Side-chain swaps in a nanobody modelled against a Solirubrobacter histidine kinase

Target, a histidine kinase from Solirubrobacter (possibly a single domain): MSEIRTLVGEAAIPVALDTTGEPRHVPEIVGASAHRVIRTALDAASSASEASVVIEYVPGALVIQVDDDGGGRCSRDFAELRELAAALGGGLRATAGPDGFRVRAWLPTEGQPPSPGAPPAPR

Starting nanobody, numbered sequentially along the chain: QLQLQESGPGLVKPSETLSLTCTVSGGSVSMKIFAWGWIRQPPGKGLEWIGHIRSDGSAEYEPSLENRVTISVDTSKNQFSLKLSSVTAADTAVYYCARWDILGELDHRGQGTLVTVSS

Here is the predicted structure of the unmutated complex.
Amino acid sequence: MSEIRTLVGEAAIPVALDTTGEPRHVPEIVGASAHRVIRTALDAASSASEASVVIEYVPGALVIQVDDDGGGRCSRDFAELRELAAALGGGLRATAGPDGFRVRAWLPTEGQPPSPGAPPAPR
Amino acid sequence: QLQLQESGPGLVKPSETLSLTCTVSGGSVSMKIFAWGWIRQPPGKGLEWIGHIRSDGSAEYEPSLENRVTISVDTSKNQFSLKLSSVTAADTAVYYCARWDILGELDHRGQGTLVTVSS
């Protein structure tokens, strides 16, 4: 988790970082996945002037939200992140609006591999 | 961690101006990705949106209050403020400062401060 603070501090644009919920130890794979979600979402924010990262501890999961004020017209491909979240039993949703863009990932901390035939988490 | 703290007089006389300040810590009022503003809850009633402002100076106000309300940002003190003129007893409420995110959703709120309008 300290690596996420470093990642945010090294970003090319100002990034607000906030943590909510009750912090707890998470499996290394979940922490690495959170780091990759944040890095990929910030890298995709090439037209943005500012961003916000929220790390939310909820029962059974870590929720990552990355907002930026960049245009929603640029193609942003999160297929690899979606697969990474799905491998943990979670999901990722990307929402483009006229004034900005949101990436929100749900990363189970008690995750099992997805059951065969189970639908992916909502986008 | 972001924190919002309301401050200002708890008692205001009718016809005068209600003035409140919100002090922000763990974040910056100058960031363009957020909007900063005020909501209130009159006694026995639900929450009412007053208005909010973005760092570019664009402000939106509840239409019924628009001619009496001003929200301002002071980046040097990391604060924003509410001024509501010509108050009456109907303006008695708990006032909360708050932040809205890039999708227009309220994501943080202060603890609130009661303001009573009374002679």

All structures, and the binding effects judged from them, are computed rather than measured.

1. The first variant combines F34Y in CDR1 with L103F in CDR3. The nanobody's Phe34 only grazes target Ser52, while its Leu103 rests against target Thr95 and Arg102. The pair is predicted to be beneficial, and both swaps are carried forward. Tyr34 meets target Ala16, and Phe103 keeps the leucine's contacts while adding target Gly97, Gly100 and Phe101. A flat ring probably suits the exposed backbone around these glycines, although this variant cannot separate the two swaps.

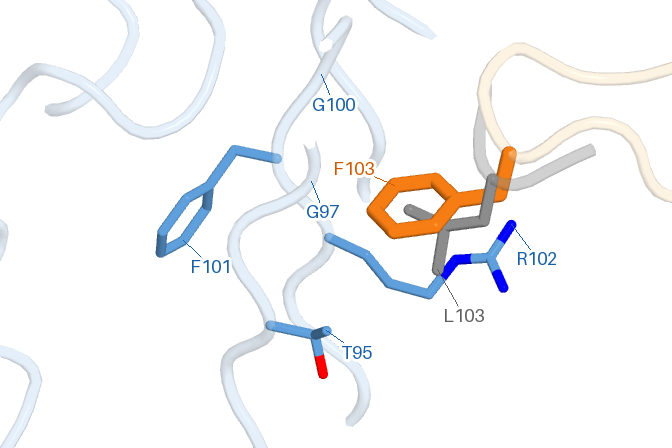
L103F beside target Thr95, Gly97, Gly100 and Arg102, with the old side chain in gray, the new one in orange and target residues in blue. Here and below, any dashes link polar atoms that lie close in one sampled model; a bond that most other predictions lack is treated as absent in the text.

2. I33V shortens a CDR1 residue that touches target Glu50, Ala51, Asp67 and Asp68 and makes a backbone hydrogen bond to Glu50. Predicted affinity is lower than for the best design so far, so Ile33 stays. Valine still meets Glu50 and Ala51 but loses the aspartates and the hydrogen bond. Isoleucine's extra carbon may help span this patch and hold the backbone in place.

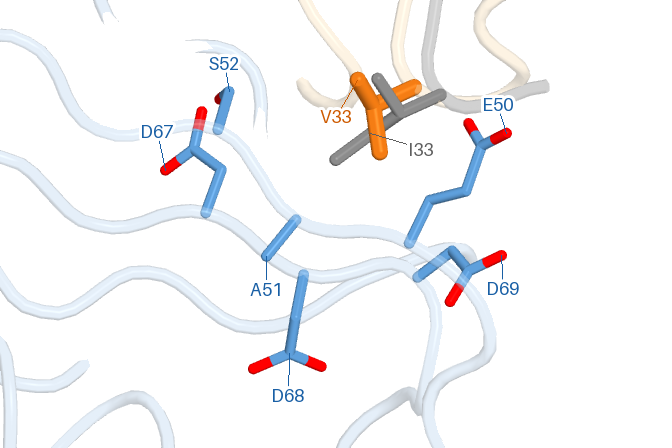
I33V among target Glu50, Ala51, Asp67 and Asp68.

3. M31F replaces a flexible CDR1 methionine lying against target Ala16 and Glu50. Predicted affinity is higher, and the swap is kept. Phe31 lies along target Pro14, Val15 and Ala16, a nonpolar stretch that plausibly favors a broad hydrophobic ring. Elsewhere, nanobody Gln1 gains a hydrogen bond to the backbone of target Gly21, while Ile33 and Tyr34 pick up target Ser52 and Tyr34 leaves Ala16.

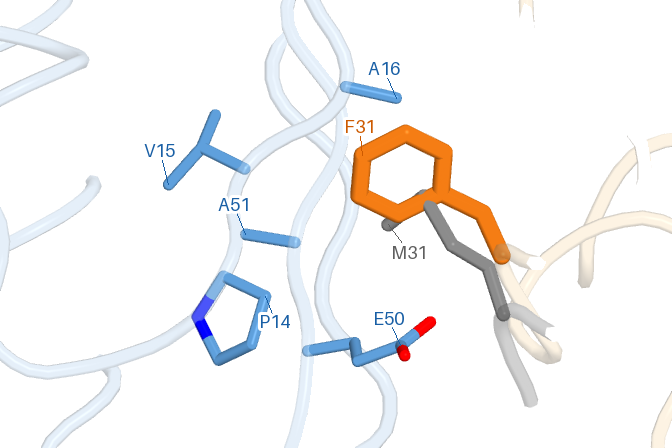
M31F beside target Pro14, Val15, Ala16 and Glu50.

4. I33L, Y34F and F103G come together. Ile33 sits in the target patch around Glu50 and Asp67, Tyr34 hydrogen-bonds to target Asp18 and touches Ser52, and Phe103 covers target Thr95 to Gly97 and Gly100 to Arg102. The variant is predicted to be strongly deleterious and is dropped. Leu33 trades target Asp67 for Asp69, Phe34 meets Ala16 and Ser52, and Gly103 merely brushes Arg102. The nanobody also loses its Gln1 hydrogen bond and its Glu105 salt bridge to Arg102. Removing the ring at 103 is a likely cause, though it is not isolated here.

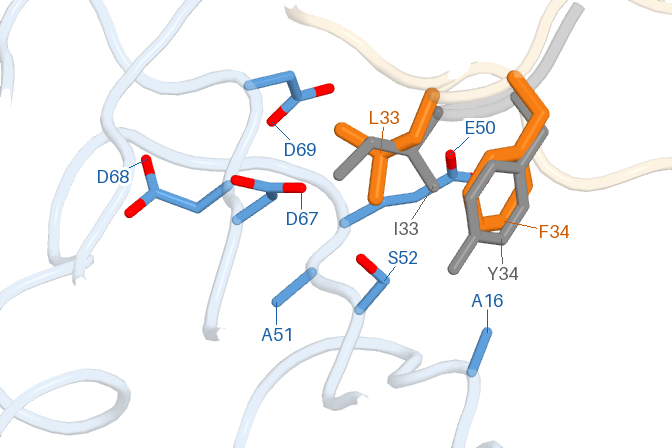
I33L and Y34F with target Ala16, Glu50, Ser52 and Asp67 to Asp69.

5. The next variant carries I33R, R99N and I102N. Besides Ile33, this alters two CDR3 residues: Arg99, which forms a salt bridge with target Asp18, and Ile102, which leans on target Asp67, Asp99 and Gly100. Predicted affinity is much lower, and none of the swaps is kept. No reliable binding pose emerges, so new contacts cannot be assigned. Losing the salt bridge and making two packing residues polar could each contribute.

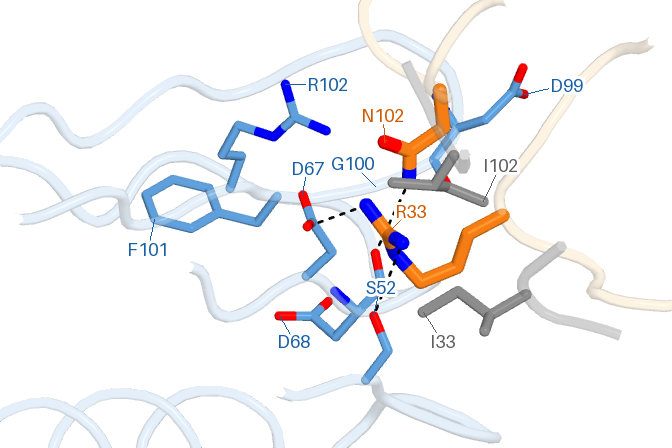
I33R and I102N near target Ser52, Asp67, Asp68, Asp99 and Gly100.

6. I102Y and F103Y put tyrosines at neighboring positions that contact the target loop around Gly100. The pair is predicted to be strongly deleterious, leaving the best design so far unchanged. The nanobody can no longer be placed with confidence. Extra bulk at 102 or a buried hydroxyl at 103 might be responsible.

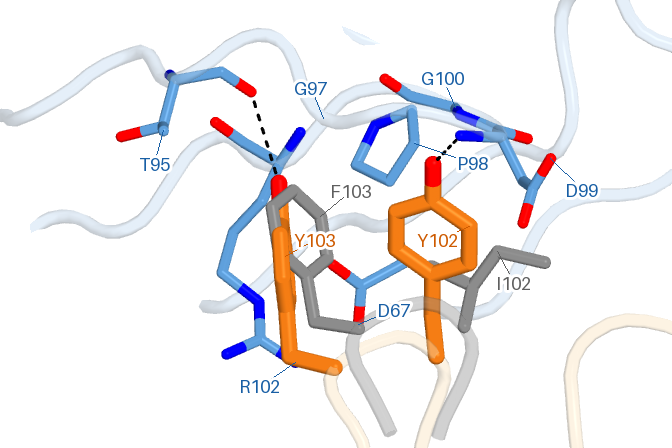
I102Y and F103Y beside target Asp67, Thr95, Gly97, Asp99 and Arg102.

7. F103L alone restores the starting leucine where the ring covers target Thr95 to Gly97 and Gly100 to Arg102. Predicted affinity is much lower, so Phe103 stays. Leucine reaches only Thr95 and Arg102, Ile33 loses some packing, and Gln1 loses its hydrogen bond. A new salt bridge from nanobody Arg54 to target Asp99 and a hydrogen bond from Tyr34 to target Ser52 do not compensate. This isolates the value of Phe103, which probably lies in its wider coverage.

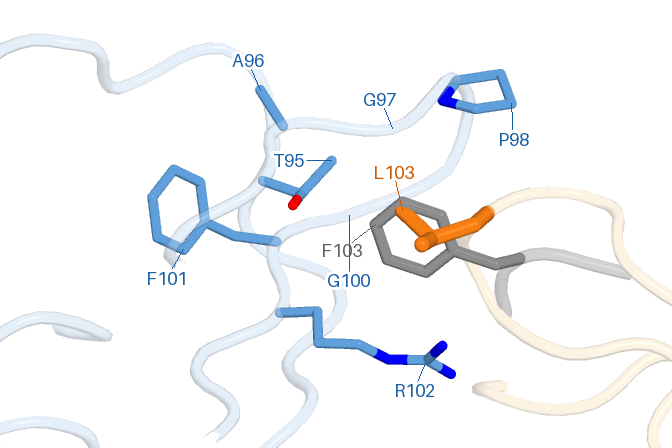
F103L against target Thr95, Ala96, Gly97 and Gly100 to Arg102.

8. F31Y, R99Y and E105Q alter the ring on target Pro14 to Ala16 and the residues that form salt bridges with target Asp18 and Arg102. The combination is predicted to be strongly deleterious and is set aside. Its pose is uncertain. Neutral side chains cannot preserve either bridge, and a hydroxyl may suit the nonpolar patch poorly, but these effects cannot be separated.

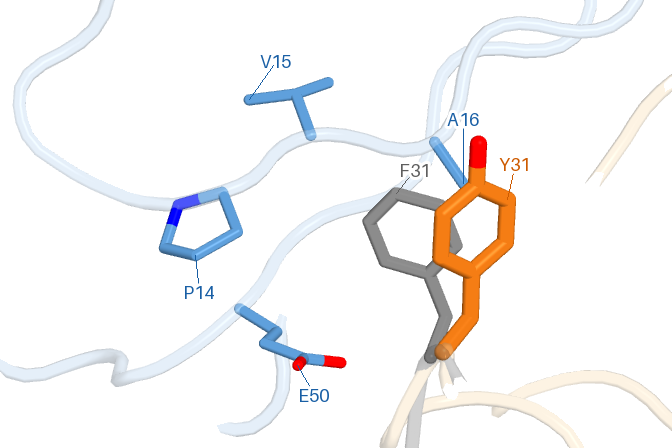
F31Y, laid onto the earlier design's pose, with target Pro14, Val15, Ala16 and Glu50.

9. S30T, K32Y and D101Y are made together. Ser30 skims target Glu50, while Lys32 rests on Glu50, makes a backbone hydrogen bond to it and also bonds to target Ser49. Nanobody Asp101 pairs with target Arg102 but lies near the like-charged target Asp67. Predicted affinity is much lower, and the variant is discarded. With no dependable pose, one can only suggest that bulky rings disrupt these polar contacts.

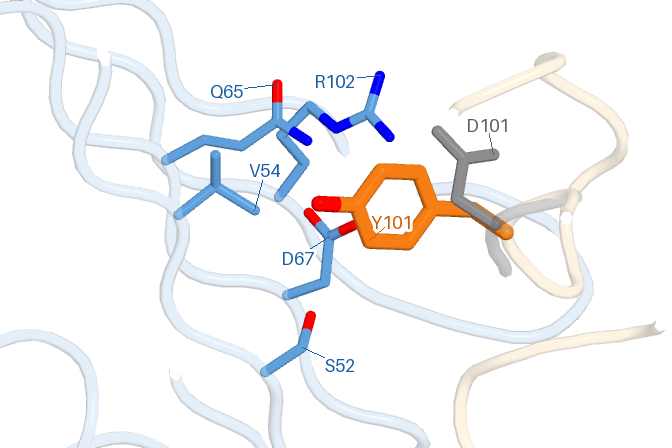
D101Y, superimposed on the earlier design's pose, near target Val54, Gln65, Asp67 and Arg102.

10. F31N and D101R replace the ring on target Pro14 to Ala16 and reverse the charge beside target Asp67 and Arg102. The swaps are predicted to be strongly deleterious, and neither is retained. Asn31 touches only target Glu50, while Arg101 loses the salt bridge, meets target Val54 and approaches the like-charged target Arg104. The hydrogen bonds from nanobody Gln1 and Ile33 also disappear. Both the uncovered nonpolar patch and the new repulsion may matter.

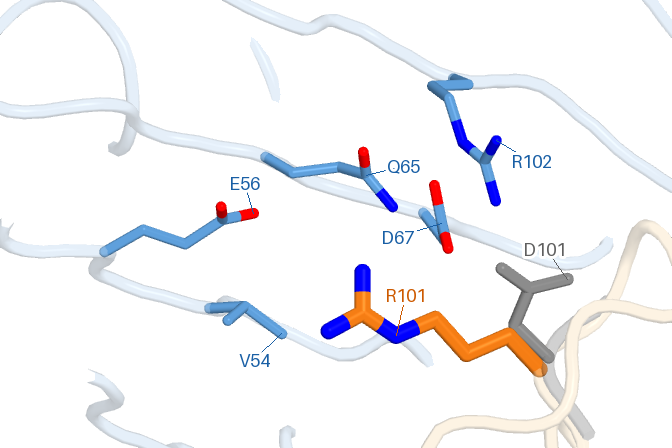
D101R among target Val54, Glu56, Asp67 and Arg102.

11. K32N and R99H change two basic residues, the first bonded to target Ser49 and Glu50 and the second paired with target Asp18. Predicted affinity is much lower, so Lys32 and Arg99 remain. The modelled complex is too uncertain to show contacts. The shorter, largely uncharged replacements may fail to reach or complement this acidic surface.

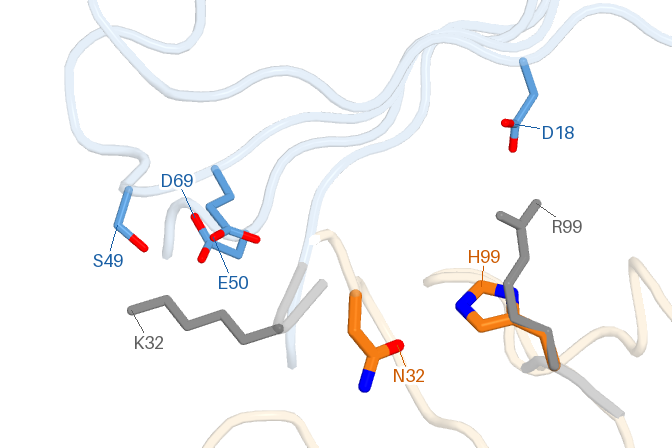
K32N and R99H, laid onto the earlier design's pose, with target Asp18, Ser49, Glu50 and Asp69.

12. I33Y introduces a ring where isoleucine fits between target Glu50 to Ser52 on one side and Asp67 and Asp68 on the other. This single swap is predicted to be strongly deleterious and is rejected. No convincing pose is found. Taken with I33V, the result suggests a snug site that valine underfills and tyrosine overcrowds.

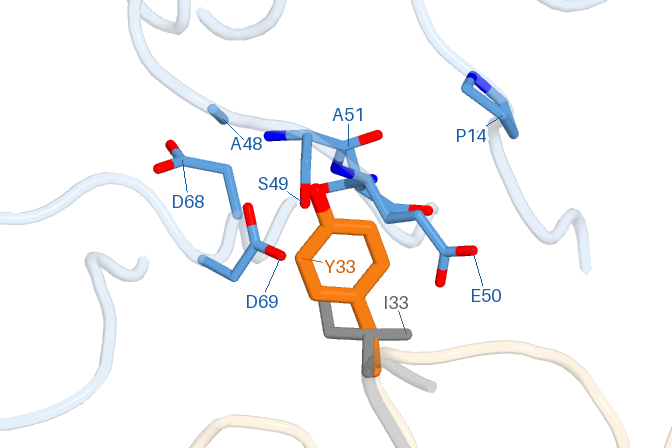
I33Y, placed on the earlier design's pose, near target Glu50, Ala51, Asp68 and Asp69.

13. Y34T puts a small hydroxyl-bearing residue in place of the tyrosine that bonds to target Asp18 and touches Ser52. Predicted affinity is lower, and the swap is not kept. Thr34 makes no lasting contact with the target, and Glu105 loses its bridge to target Arg102, although Ile102 gains target Asp69. Threonine is probably too short to reach across the gap.

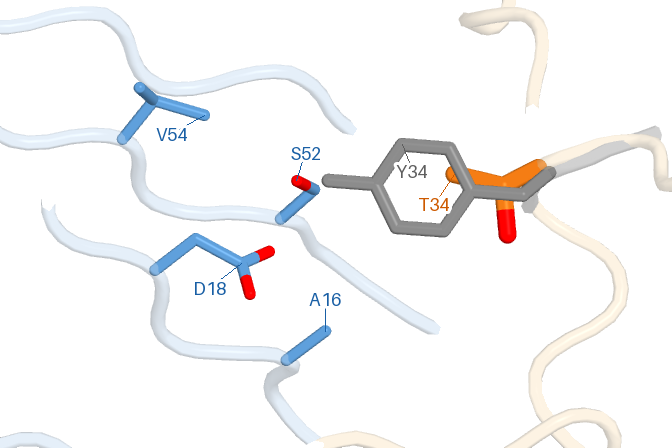
Y34T opposite target Ala16, Asp18, Ser52 and Val54.

14. I102F and F103G add a ring at the position touching target Asp67, Asp99 and Gly100 and remove the one lying between target Thr95 and Arg102. The variant is predicted to be strongly deleterious and goes no further. Its placement on the target is unresolved, but a ring at 102 apparently cannot stand in for one at 103.

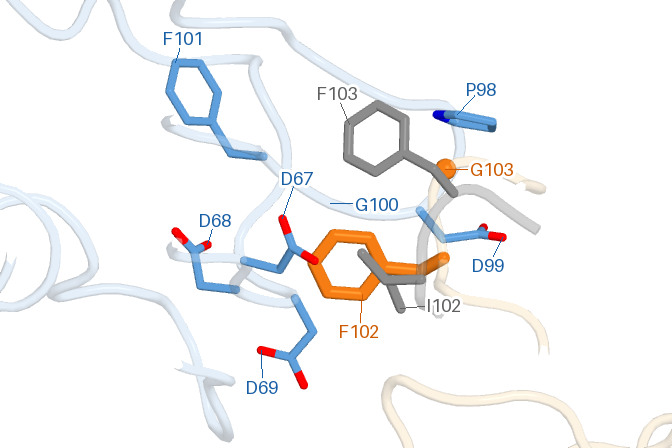
I102F and F103G beside target Asp67 to Asp69 and Pro98 to Phe101.

15. I33L, R99N and F103I alter the residues contacting the target's Glu50 patch, Asp18 and the surface around Gly97, respectively. Predicted affinity is much lower, and the best design so far stands. There is no trustworthy pose to inspect. The result is consistent with a need for the ring at 103, though the other swaps may share the blame.

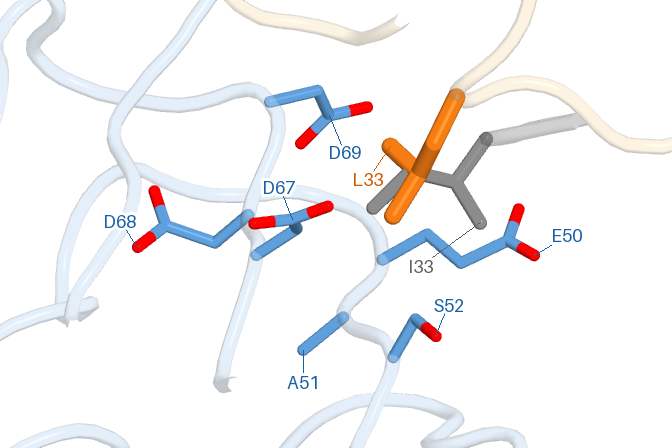
I33L between target Glu50 to Ser52 and Asp67 to Asp69.

16. Y34F is combined with S58T in CDR2 and D107S in CDR3. Tyr34 bonds to target Asp18 and touches Ser52, whereas nanobody Ser58 and Asp107 have no persistent target contacts. The variant is predicted to be beneficial, and all three swaps are carried forward. Phe34 rests on target Ala16 and Ser52, while Thr58 and Ser107 remain without steady partners. Ile102 gains target Asp69, Ile33 leaves Ser52, and Gln1 loses its hydrogen bond. The tyrosine hydroxyl thus seems dispensable, but the contacts do not clearly explain the gain, and no single swap can be credited.

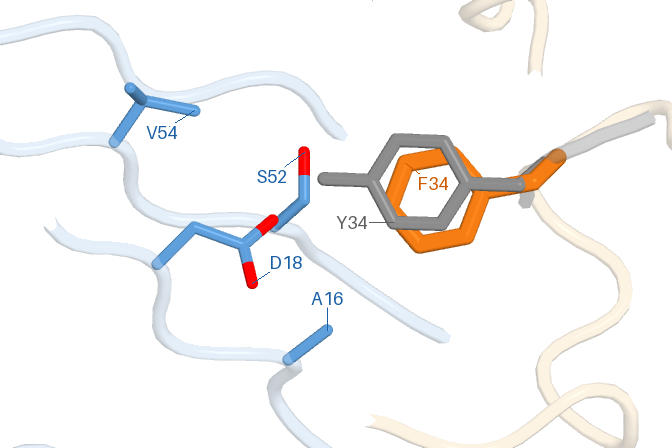
Y34F opposite target Ala16, Asp18, Ser52 and Val54.

17. F31I substitutes a branched aliphatic side chain for the ring now touching target Pro14, Val15, Ala16 and Glu50. Predicted affinity is much lower, so Phe31 is retained. Ile31 reaches only Ala16. Nearby, Ile33 exchanges target Asp67 and Asp68 for Ser52 and Asp69 and loses its backbone bond to Glu50. Hydrophobicity alone appears insufficient, and the ring may also help position CDR1.

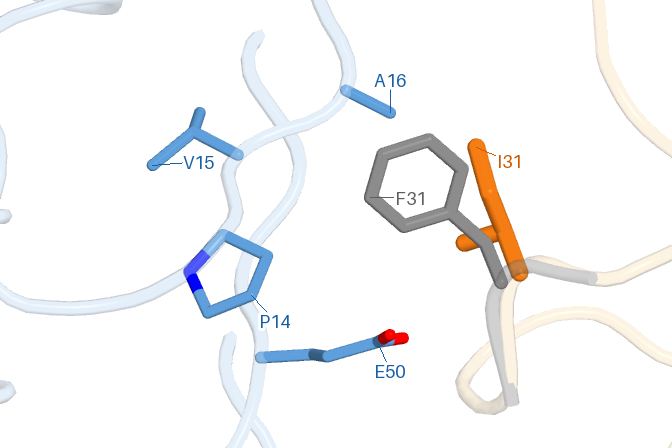
F31I beside target Pro14, Val15, Ala16 and Glu50.

18. I102F enlarges the residue lying against target Asp67, Asp69 and Asp99. The swap is predicted to be deleterious, and Ile102 stays. Phe102 keeps Asp69 and Asp99 but trades Asp67 for target Gly100, while Phe103 gains Asp67 and loses target Thr95. The added bulk probably nudges the neighboring ring from its preferred seat.

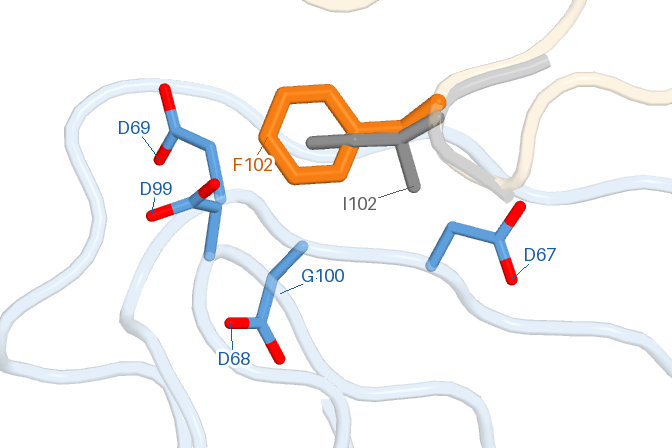
I102F among target Asp67, Asp69, Asp99 and Gly100.

The best design overall is variant 16, which has a confidently modelled interface and much higher predicted affinity than the starting nanobody. It carries M31F, S58T, L103F and D107S, with position 34 back at its original phenylalanine.

Final sequence: QLQLQESGPGLVKPSETLSLTCTVSGGSVSFKIFAWGWIRQPPGKGLEWIGHIRSDGTAEYEPSLENRVTISVDTSKNQFSLKLSSVTAADTAVYYCARWDIFGELSHRGQGTLVTVSS

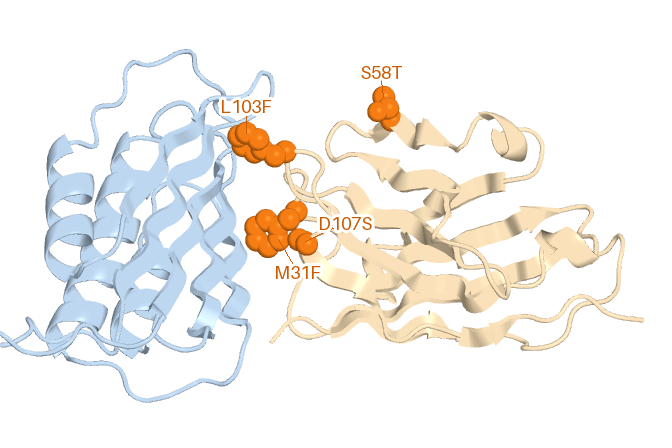
The final complex, with the target in pale blue, the nanobody in pale orange and side chains that differ from the start as orange spheres.

Against this target, the predictions favor an interface built from CDR1 and CDR3 and anchored by two phenylalanines. Phe31 covers the nonpolar target stretch from Pro14 to Ala16, and Phe103 covers the glycine-rich surface between target Thr95 and Arg102. Single swaps support each ring over aliphatic alternatives. Positions 33 and 102 favor isoleucine among the residues tried, and position 34 appears to need the reach of an aromatic ring, with or without a hydroxyl.

Around this core, the favored design keeps Lys32 bonded to target Ser49 and Glu50, Arg99 paired with target Asp18, and Asp101 and Glu105 paired with target Arg102. Every variant that changes these polar residues has much lower predicted affinity, but each contains several swaps, so their individual importance is uncertain. So is the contribution of Thr58 and Ser107. The predictions argue against removing the rings at 31, 34 or 103, shortening Ile33, placing aromatic bulk at 33 or 102, and giving up the complementary charges.